Researcher: What surface does the binder cover on this target, the tRNA-modification protein TsaB from Actinomycetes?

Modeller: A mostly helical face, where hydrophobic side chains and threonines lie among arginines and glutamates. The 93-residue minibinder lays two helices across it. All structures and binding outcomes here are computed predictions, not assay measurements.

Researcher: The target sequence is: MLLAFDTATPRVTVALHDGEDVVVELASEETLRHGEQLAPLVERAMREAGIVRQDLTAIAVGVGPGPFTGLRVGLVTARTLGFVLEIPVYGVCTLDVLAVEAVDTGTVIGDFVVATDARRKEVYLASYDEAGHRLDGPVVEKPAVVATEALVVGEGPVLYPEHFPNGCAPTRPSAGWLARTVVDERAELHDPEPLYLRRPDAVAPGPRKPAS

The starting binder is: MSEEEIEEIKEFIISIIQLFELLASLSLSDEELIQVAEFLQEDVKEFFEEIEDDDDDDDDDDDDPPDDFDKAFQKFLKKFRKFLKEIREEEEQ

This is the structural model for those sequences.
Amino acid sequence: MLLAFDTATPRVTVALHDGEDVVVELASEETLRHGEQLAPLVERAMREAGIVRQDLTAIAVGVGPGPFTGLRVGLVTARTLGFVLEIPVYGVCTLDVLAVEAVDTGTVIGDFVVATDARRKEVYLASYDEAGHRLDGPVVEKPAVVATEALVVGEGPVLYPEHFPNGCAPTRPSAGWLARTVVDERAELHDPEPLYLRRPDAVAPGPRKPAS
Amino acid sequence: MSEEEIEEIKEFIISIIQLFELLASLSLSDEELIQVAEFLQEDVKEFFEEIEDDDDDDDDDDDDPPDDFDKAFQKFLKKFRKFLKEIREEEEQ
């Protein structure tokens, strides 16, 4: 069984995949209390699937982008389970999971964009081809800077419909689709570390201050 | 500390407590729990360093690997207890 979870958004999501299908998928209510939600959901998922720790063969974890507080919950849990169970841990960009789901459920046609809430009236954003492969990003930007008539998956169109008028499902990442993404090798695999965001390709030079 | 930093600290501590409860449900041995405690010390250390740069009242007593679960757990608790003391003092002030 592959155990998958993502804590990069206000919904904690957990799934178990048996190599053929997602057999359990659980999610929290919308919350900022990721720390108290993830471990009980993992325990419940294992109980509902009737499995023990020896049945786990791999971990898949969302690496963001997202608030570090929530991400840290998922990443520490994934690394600890991988360490103690002696199983591999695969990181996946949270935006890539949304892209894979959109392609495979047929909500997009052609190239598209994924945009999620980055707080402070900003979005995390990446672009994808029709097969769900990331072409550019992720970046963090104001919606007006990255406004587009392209199809946009994620929460961005819900929050900023004036800048993303052509919104598509899904709006939240699914641990079931995270699991499928890893099993089917549909996205880049990372070490289970937070995905560091860089500025968009901006003309501003790096800091010129002394080392501090 | 800001209220946002306090909430981040509480969230992290709760996640560690919940993680240990999950690990207990997996029937880990004492040796496995010691290994987990040693493994987690690095994440805990990194988290506190990100929150506070001036937290240098700890001496460099972490150069010895723990030789049992109680030592690893006491080292974790020392940092955790210091952190909770700071939170309580701010709430009472």

Each step alters the template, the best design so far. What comes of changing binder Glu11 to Ala in helix 1 and Gln35 to Phe in helix 2?

Modeller: The pair ranks worse and is dropped. Glu11 hydrogen-bonds to the target backbone at His34 and Gly35, which alanine's side chain cannot do, while Gln35 rests on target Phe83. The variant cannot be placed reliably, so blaming lost hydrogen bonds is an inference.

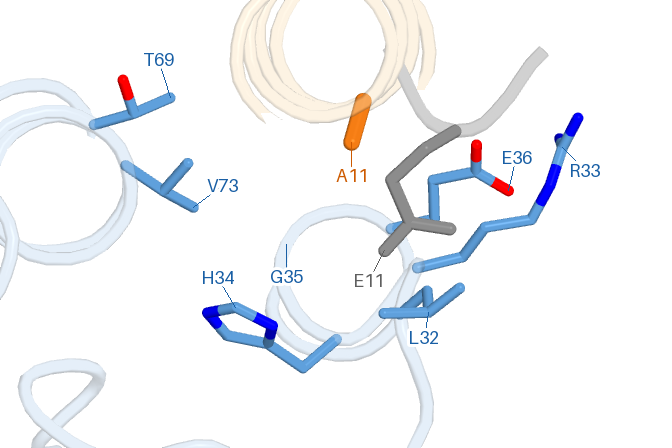
Binder Glu11 to Ala, with the old side chain gray, the new one orange, and target residues including His34 and Gly35 blue. Here and below, any dashes link polar atoms that lie close in one sampled model; a bond that most other predictions lack is treated as absent in the text.

Researcher: And Leu19 to Ile with Leu22 to Met, in helix 1?

Modeller: That is predicted to bind far worse. In the template, which stays, Leu19 meets target Thr77 and Thr80, and Leu22 meets target Ala39, Val42 and Glu43. Both replacements are hydrophobic, so leucine's shape may matter, though there is no dependable structure to confirm it.

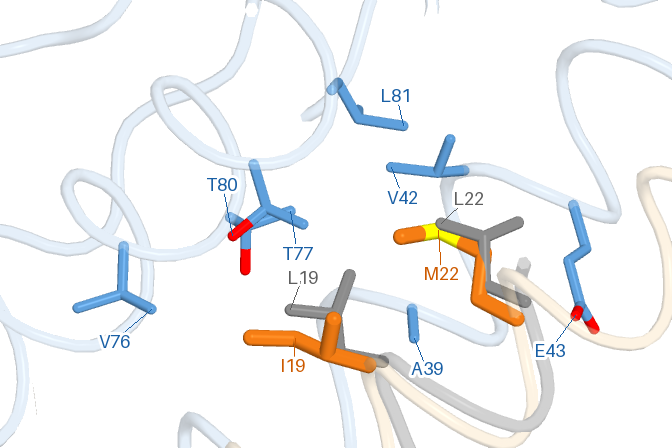
Leu19 to Ile and Leu22 to Met, near target Ala39, Val42, Thr77 and Thr80.

Researcher: What about Leu22 to Val, with Leu28 to Gln in the loop between the helices?

Modeller: It ranks far worse and is discarded. Its placement is uncertain, but valine may fall short of target Val42, and polar glutamine may poorly replace Leu28 against target Arg53 and Val84.

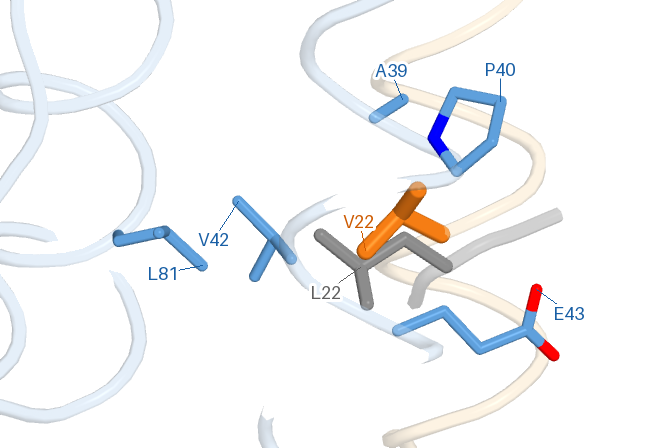
Leu22 to Val, near target Ala39, Val42 and Glu43.

Researcher: Glu8 to Gln and Glu11 to Asp, both in helix 1?

Modeller: This step is expected to enhance affinity and gives the new template. Gln8 still lies against target Thr69, without glutamate's hydrogen bond. Asp11 keeps the bond to the target's Gly35 backbone but sheds the other contacts. Those losses don't explain the gain, and neither change can be credited alone.

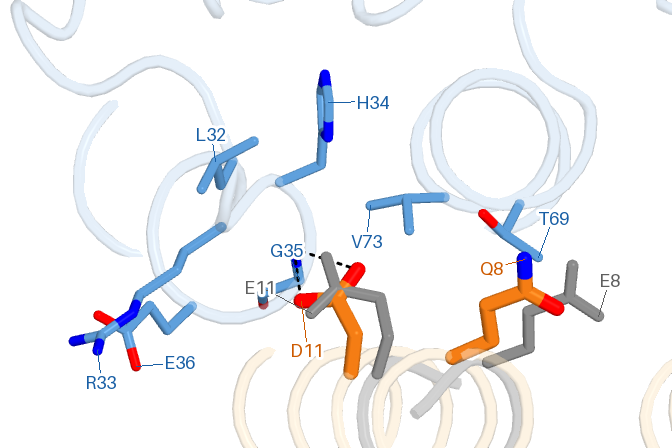
Glu8 to Gln and Glu11 to Asp, near target His34, Gly35 and Thr69.

Researcher: In helix 2, how do Glu32 to Arg and Glu50 to Tyr fare?

Modeller: They rank worse, so both glutamates stay. Salt bridges from Glu32 to target Arg53 and from Glu50 to target Arg72 disappear. Arg32 pairs with target Glu86 instead, and Tyr50 leans on target Phe68, apparently too little compensation.

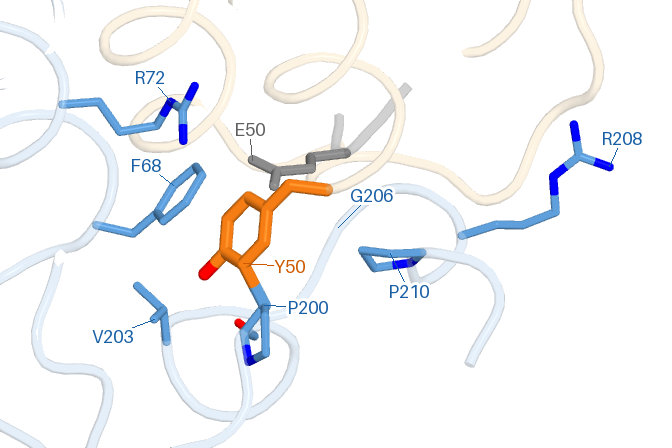
Glu50 to Tyr, near target Phe68 and Arg72.

Researcher: What does Ser15 to Gly do in helix 1?

Modeller: It is predicted to bind better and is carried forward. Serine sits against target Gly35 and Val73, whereas glycine only grazes Gly35. Elsewhere, binder Phe12 gains contact with target Val76, binder Phe47 with target Phe68, and binder Glu46 forms a salt bridge with target Arg72. Glycine usually destabilizes helices, but removing the side chain may let the binder settle closer.

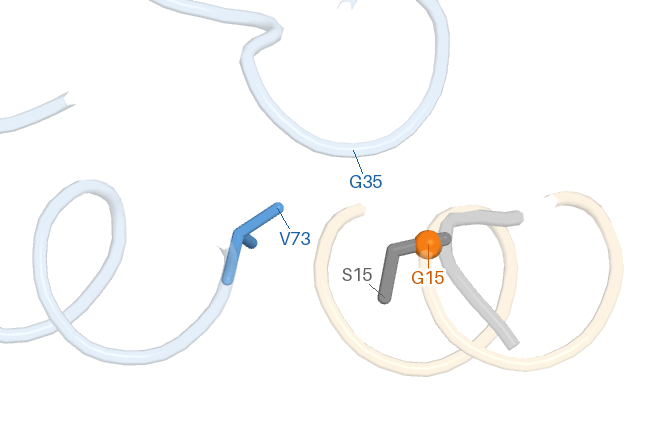
Ser15 to Gly, near target Gly35 and Val73.

Researcher: And Phe39 to Met, in helix 2?

Modeller: That is expected to reduce affinity greatly, so Phe39 stays. Its ring spans target Arg79, Thr80 and Phe83, while methionine misses Arg79. Among other shifts, binder Leu26 loses target Met46 and binder Leu28 loses target Arg53. A broad, rigid ring probably seats this helix better than a flexible chain.

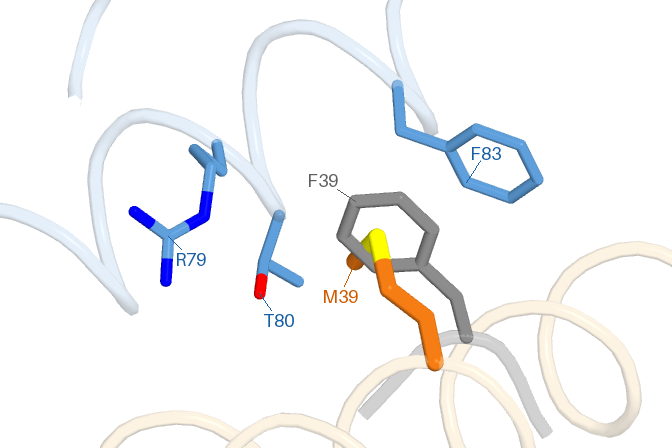
Phe39 to Met, near target Arg79, Thr80 and Phe83.

Researcher: How about Gln18 to Asn in helix 1, with Leu28 to Glu in the loop?

Modeller: The design ranks far worse and is set aside. Asn18 trades contact with target Pro40 for a hydrogen bond to the target's Gly35 backbone. Glu28 leaves target Arg53 and Val84 to hydrogen-bond with target Gln54. The new polar bonds seem not to repay the lost packing, though either change could be responsible.

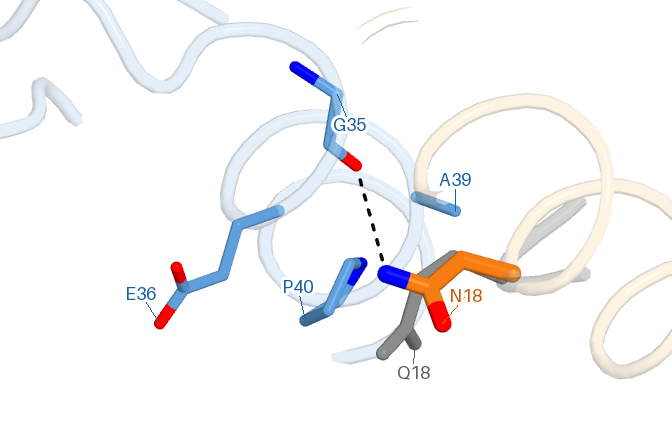
Gln18 to Asn, near target Gly35 and Pro40.

Researcher: Leu23 to Ala, in helix 1?

Modeller: It is predicted to bind far worse and isn't kept. Leu23 only brushes target Thr80, Leu81 and Val84, and alanine makes no lasting contact. Binder Glu50 also loses its hold on target Tyr196. Such light contacts hardly explain the drop; perhaps leucine braces the binder's own helices.

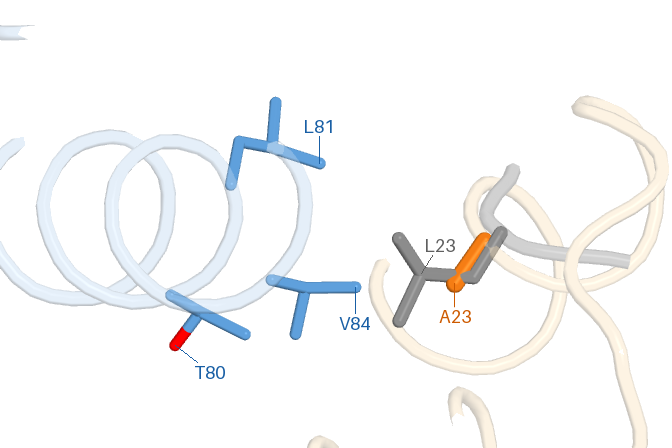
Leu23 to Ala, near target Thr80, Leu81 and Val84.

Researcher: What of Ile51 to Leu, in helix 2?

Modeller: It ranks about the same, leaving the template unchanged. Both side chains rest on target Phe68, which seems to accept either hydrophobic shape.

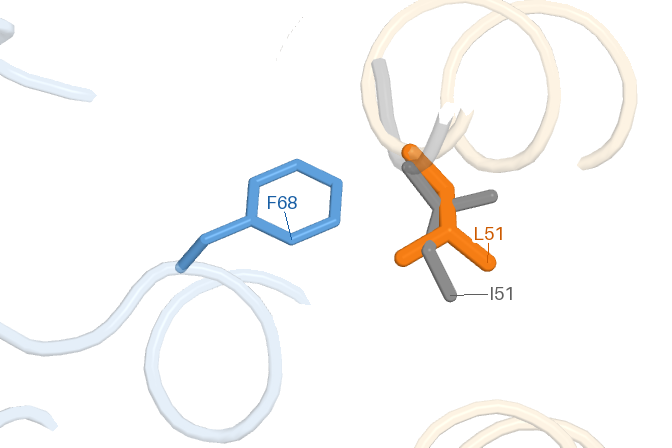
Ile51 to Leu, near target Phe68.

Researcher: And Leu23 to Ala together with Asp60 to Gly, in the loop after helix 2?

Modeller: Affinity is expected to fall sharply, and neither is kept. Position 60 has no stable target contact either way. Ala23 again gives up leucine's light contacts, although binder Leu22 picks up target Leu81. Since Leu23 to Ala alone ranks far worse, it is the likely cause.

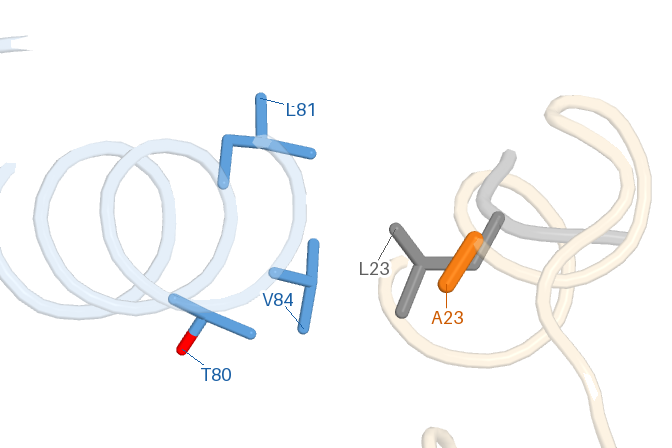
Leu23 to Ala, beside target Thr80, Leu81 and Val84.

Researcher: How does Asp54 to Met fare, in helix 2?

Modeller: Predicted binding is about unchanged, so Asp54 stays. Aspartate skims target Arg120, while methionine lies on target Phe68, and binder Ser25 gains contact with target Glu43. Extra contact evidently need not improve a design.

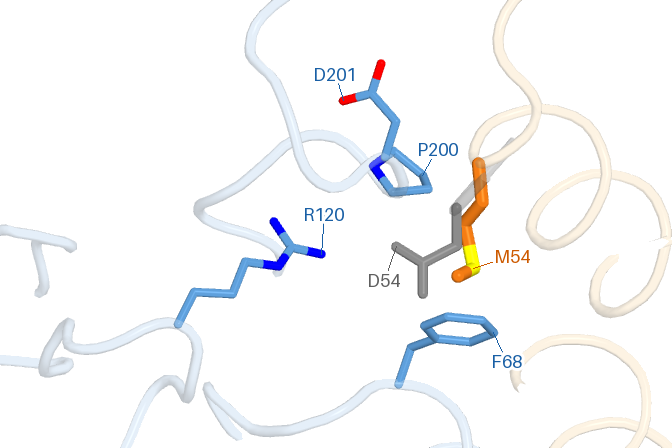
Asp54 to Met, near target Phe68 and Arg120.

Researcher: Phe12 to Tyr in helix 1, with Glu32 to Gln in helix 2?

Modeller: They rank worse and are dropped. Tyr12 keeps target Val76 and adds target Arg72. Neutral Gln32 touches target Val84 but loses the salt bridge to target Arg53. Both steps that remove this bridge rank worse, suggesting it matters, though neither isolates it.

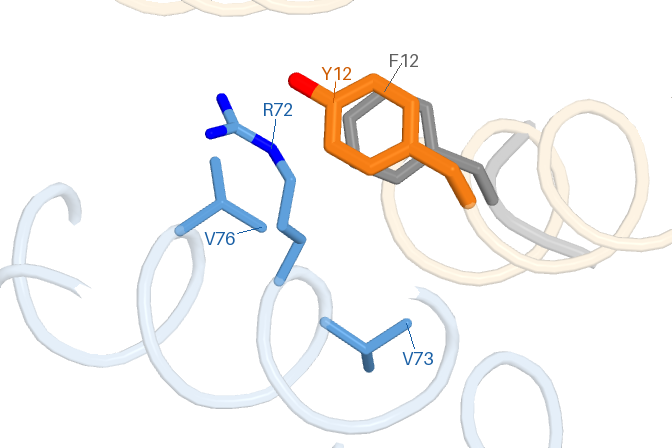
Phe12 to Tyr, near target Arg72 and Val76.

Researcher: What about Leu28 to Phe in the loop, with Glu52 to Arg in helix 2?

Modeller: The pair is predicted to bind better, and both enter the template. Phe28 keeps target Arg53 and Val84 and also reaches target Leu85. Nearby, binder Ser25 gains a hydrogen bond to target Glu43, and the backbone of binder Ser27 gains one to target Arg53. Position 52 has no lasting target contact before or after. The larger ring plausibly fills this patch better, but the charge reversal could contribute.

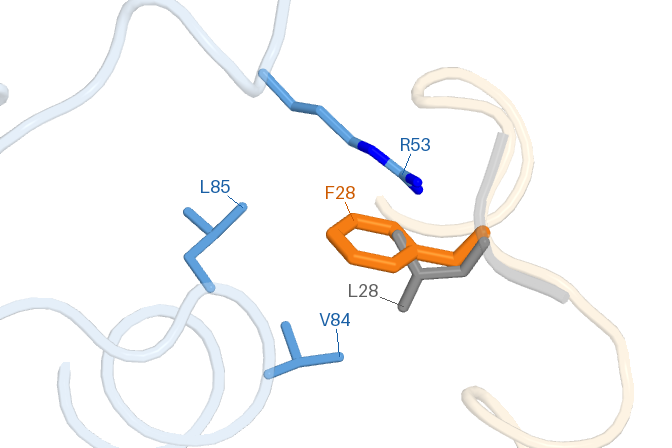
Leu28 to Phe, near target Arg53, Val84 and Leu85.

Researcher: And Asp11 to Thr in helix 1, with Phe28 to Asp in the loop?

Modeller: That ranks far worse, so the template stands. Thr11 touches target Arg33 and Gly35 but lacks the hydrogen bonds that Asp11 makes in this template to the target's His34 and Gly35 backbone. Asp28 scarcely reaches target Arg53 and Gln54, and the bonds from binder Ser25 and Ser27 vanish. Both losses may count.

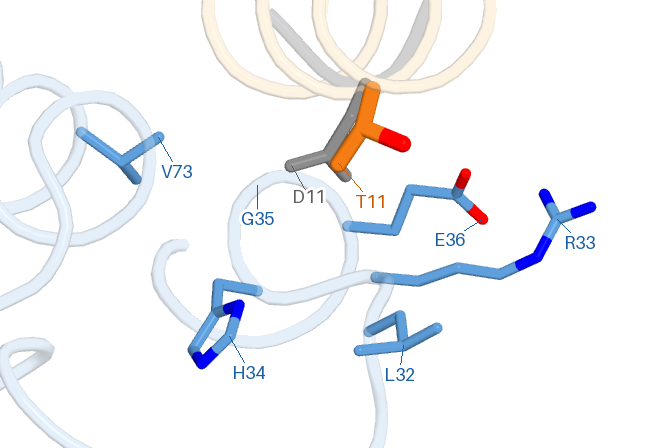
Asp11 to Thr, near target Arg33, His34 and Gly35.

Researcher: Which design is best overall?

Modeller: The one carrying Glu8 to Gln, Glu11 to Asp, Ser15 to Gly, Leu28 to Phe and Glu52 to Arg. It is predicted to bind far better than the start, with a confidently modelled interface.

Its sequence is: MSEEEIEQIKDFIIGIIQLFELLASLSFSDEELIQVAEFLQEDVKEFFEEIRDDDDDDDDDDDDPPDDFDKAFQKFLKKFRKFLKEIREEEEQ

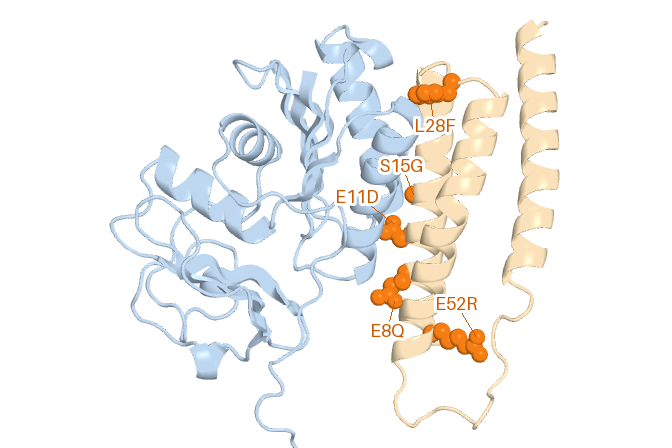
The whole final complex, with the target pale blue, the binder pale orange and side chains that differ from the start as orange spheres.

Researcher: So what does this target want from a binder?

Modeller: The predictions favor a hydrophobic center: binder Leu19, Leu22 and Phe39 over target Val42, Thr77, Thr80 and Phe83, with Leu23 alongside. They also favor glycine at binder position 15 and a large hydrophobic side chain at 28, facing target Val84 and Leu85.

Around that center, they favor acidic binder residues: Asp11 at the target's His34 and Gly35 backbone, Glu32 at target Arg53, and Glu50 at target Arg72. Binder positions 51 and 54 look more tolerant.

They argue against trimming binder Leu23 or swapping Phe39 for methionine. Less certainly, because the changes come in pairs, they argue against reshaping the leucines at 19 and 22, making 28 polar, or removing the acids at 11, 32 and 50.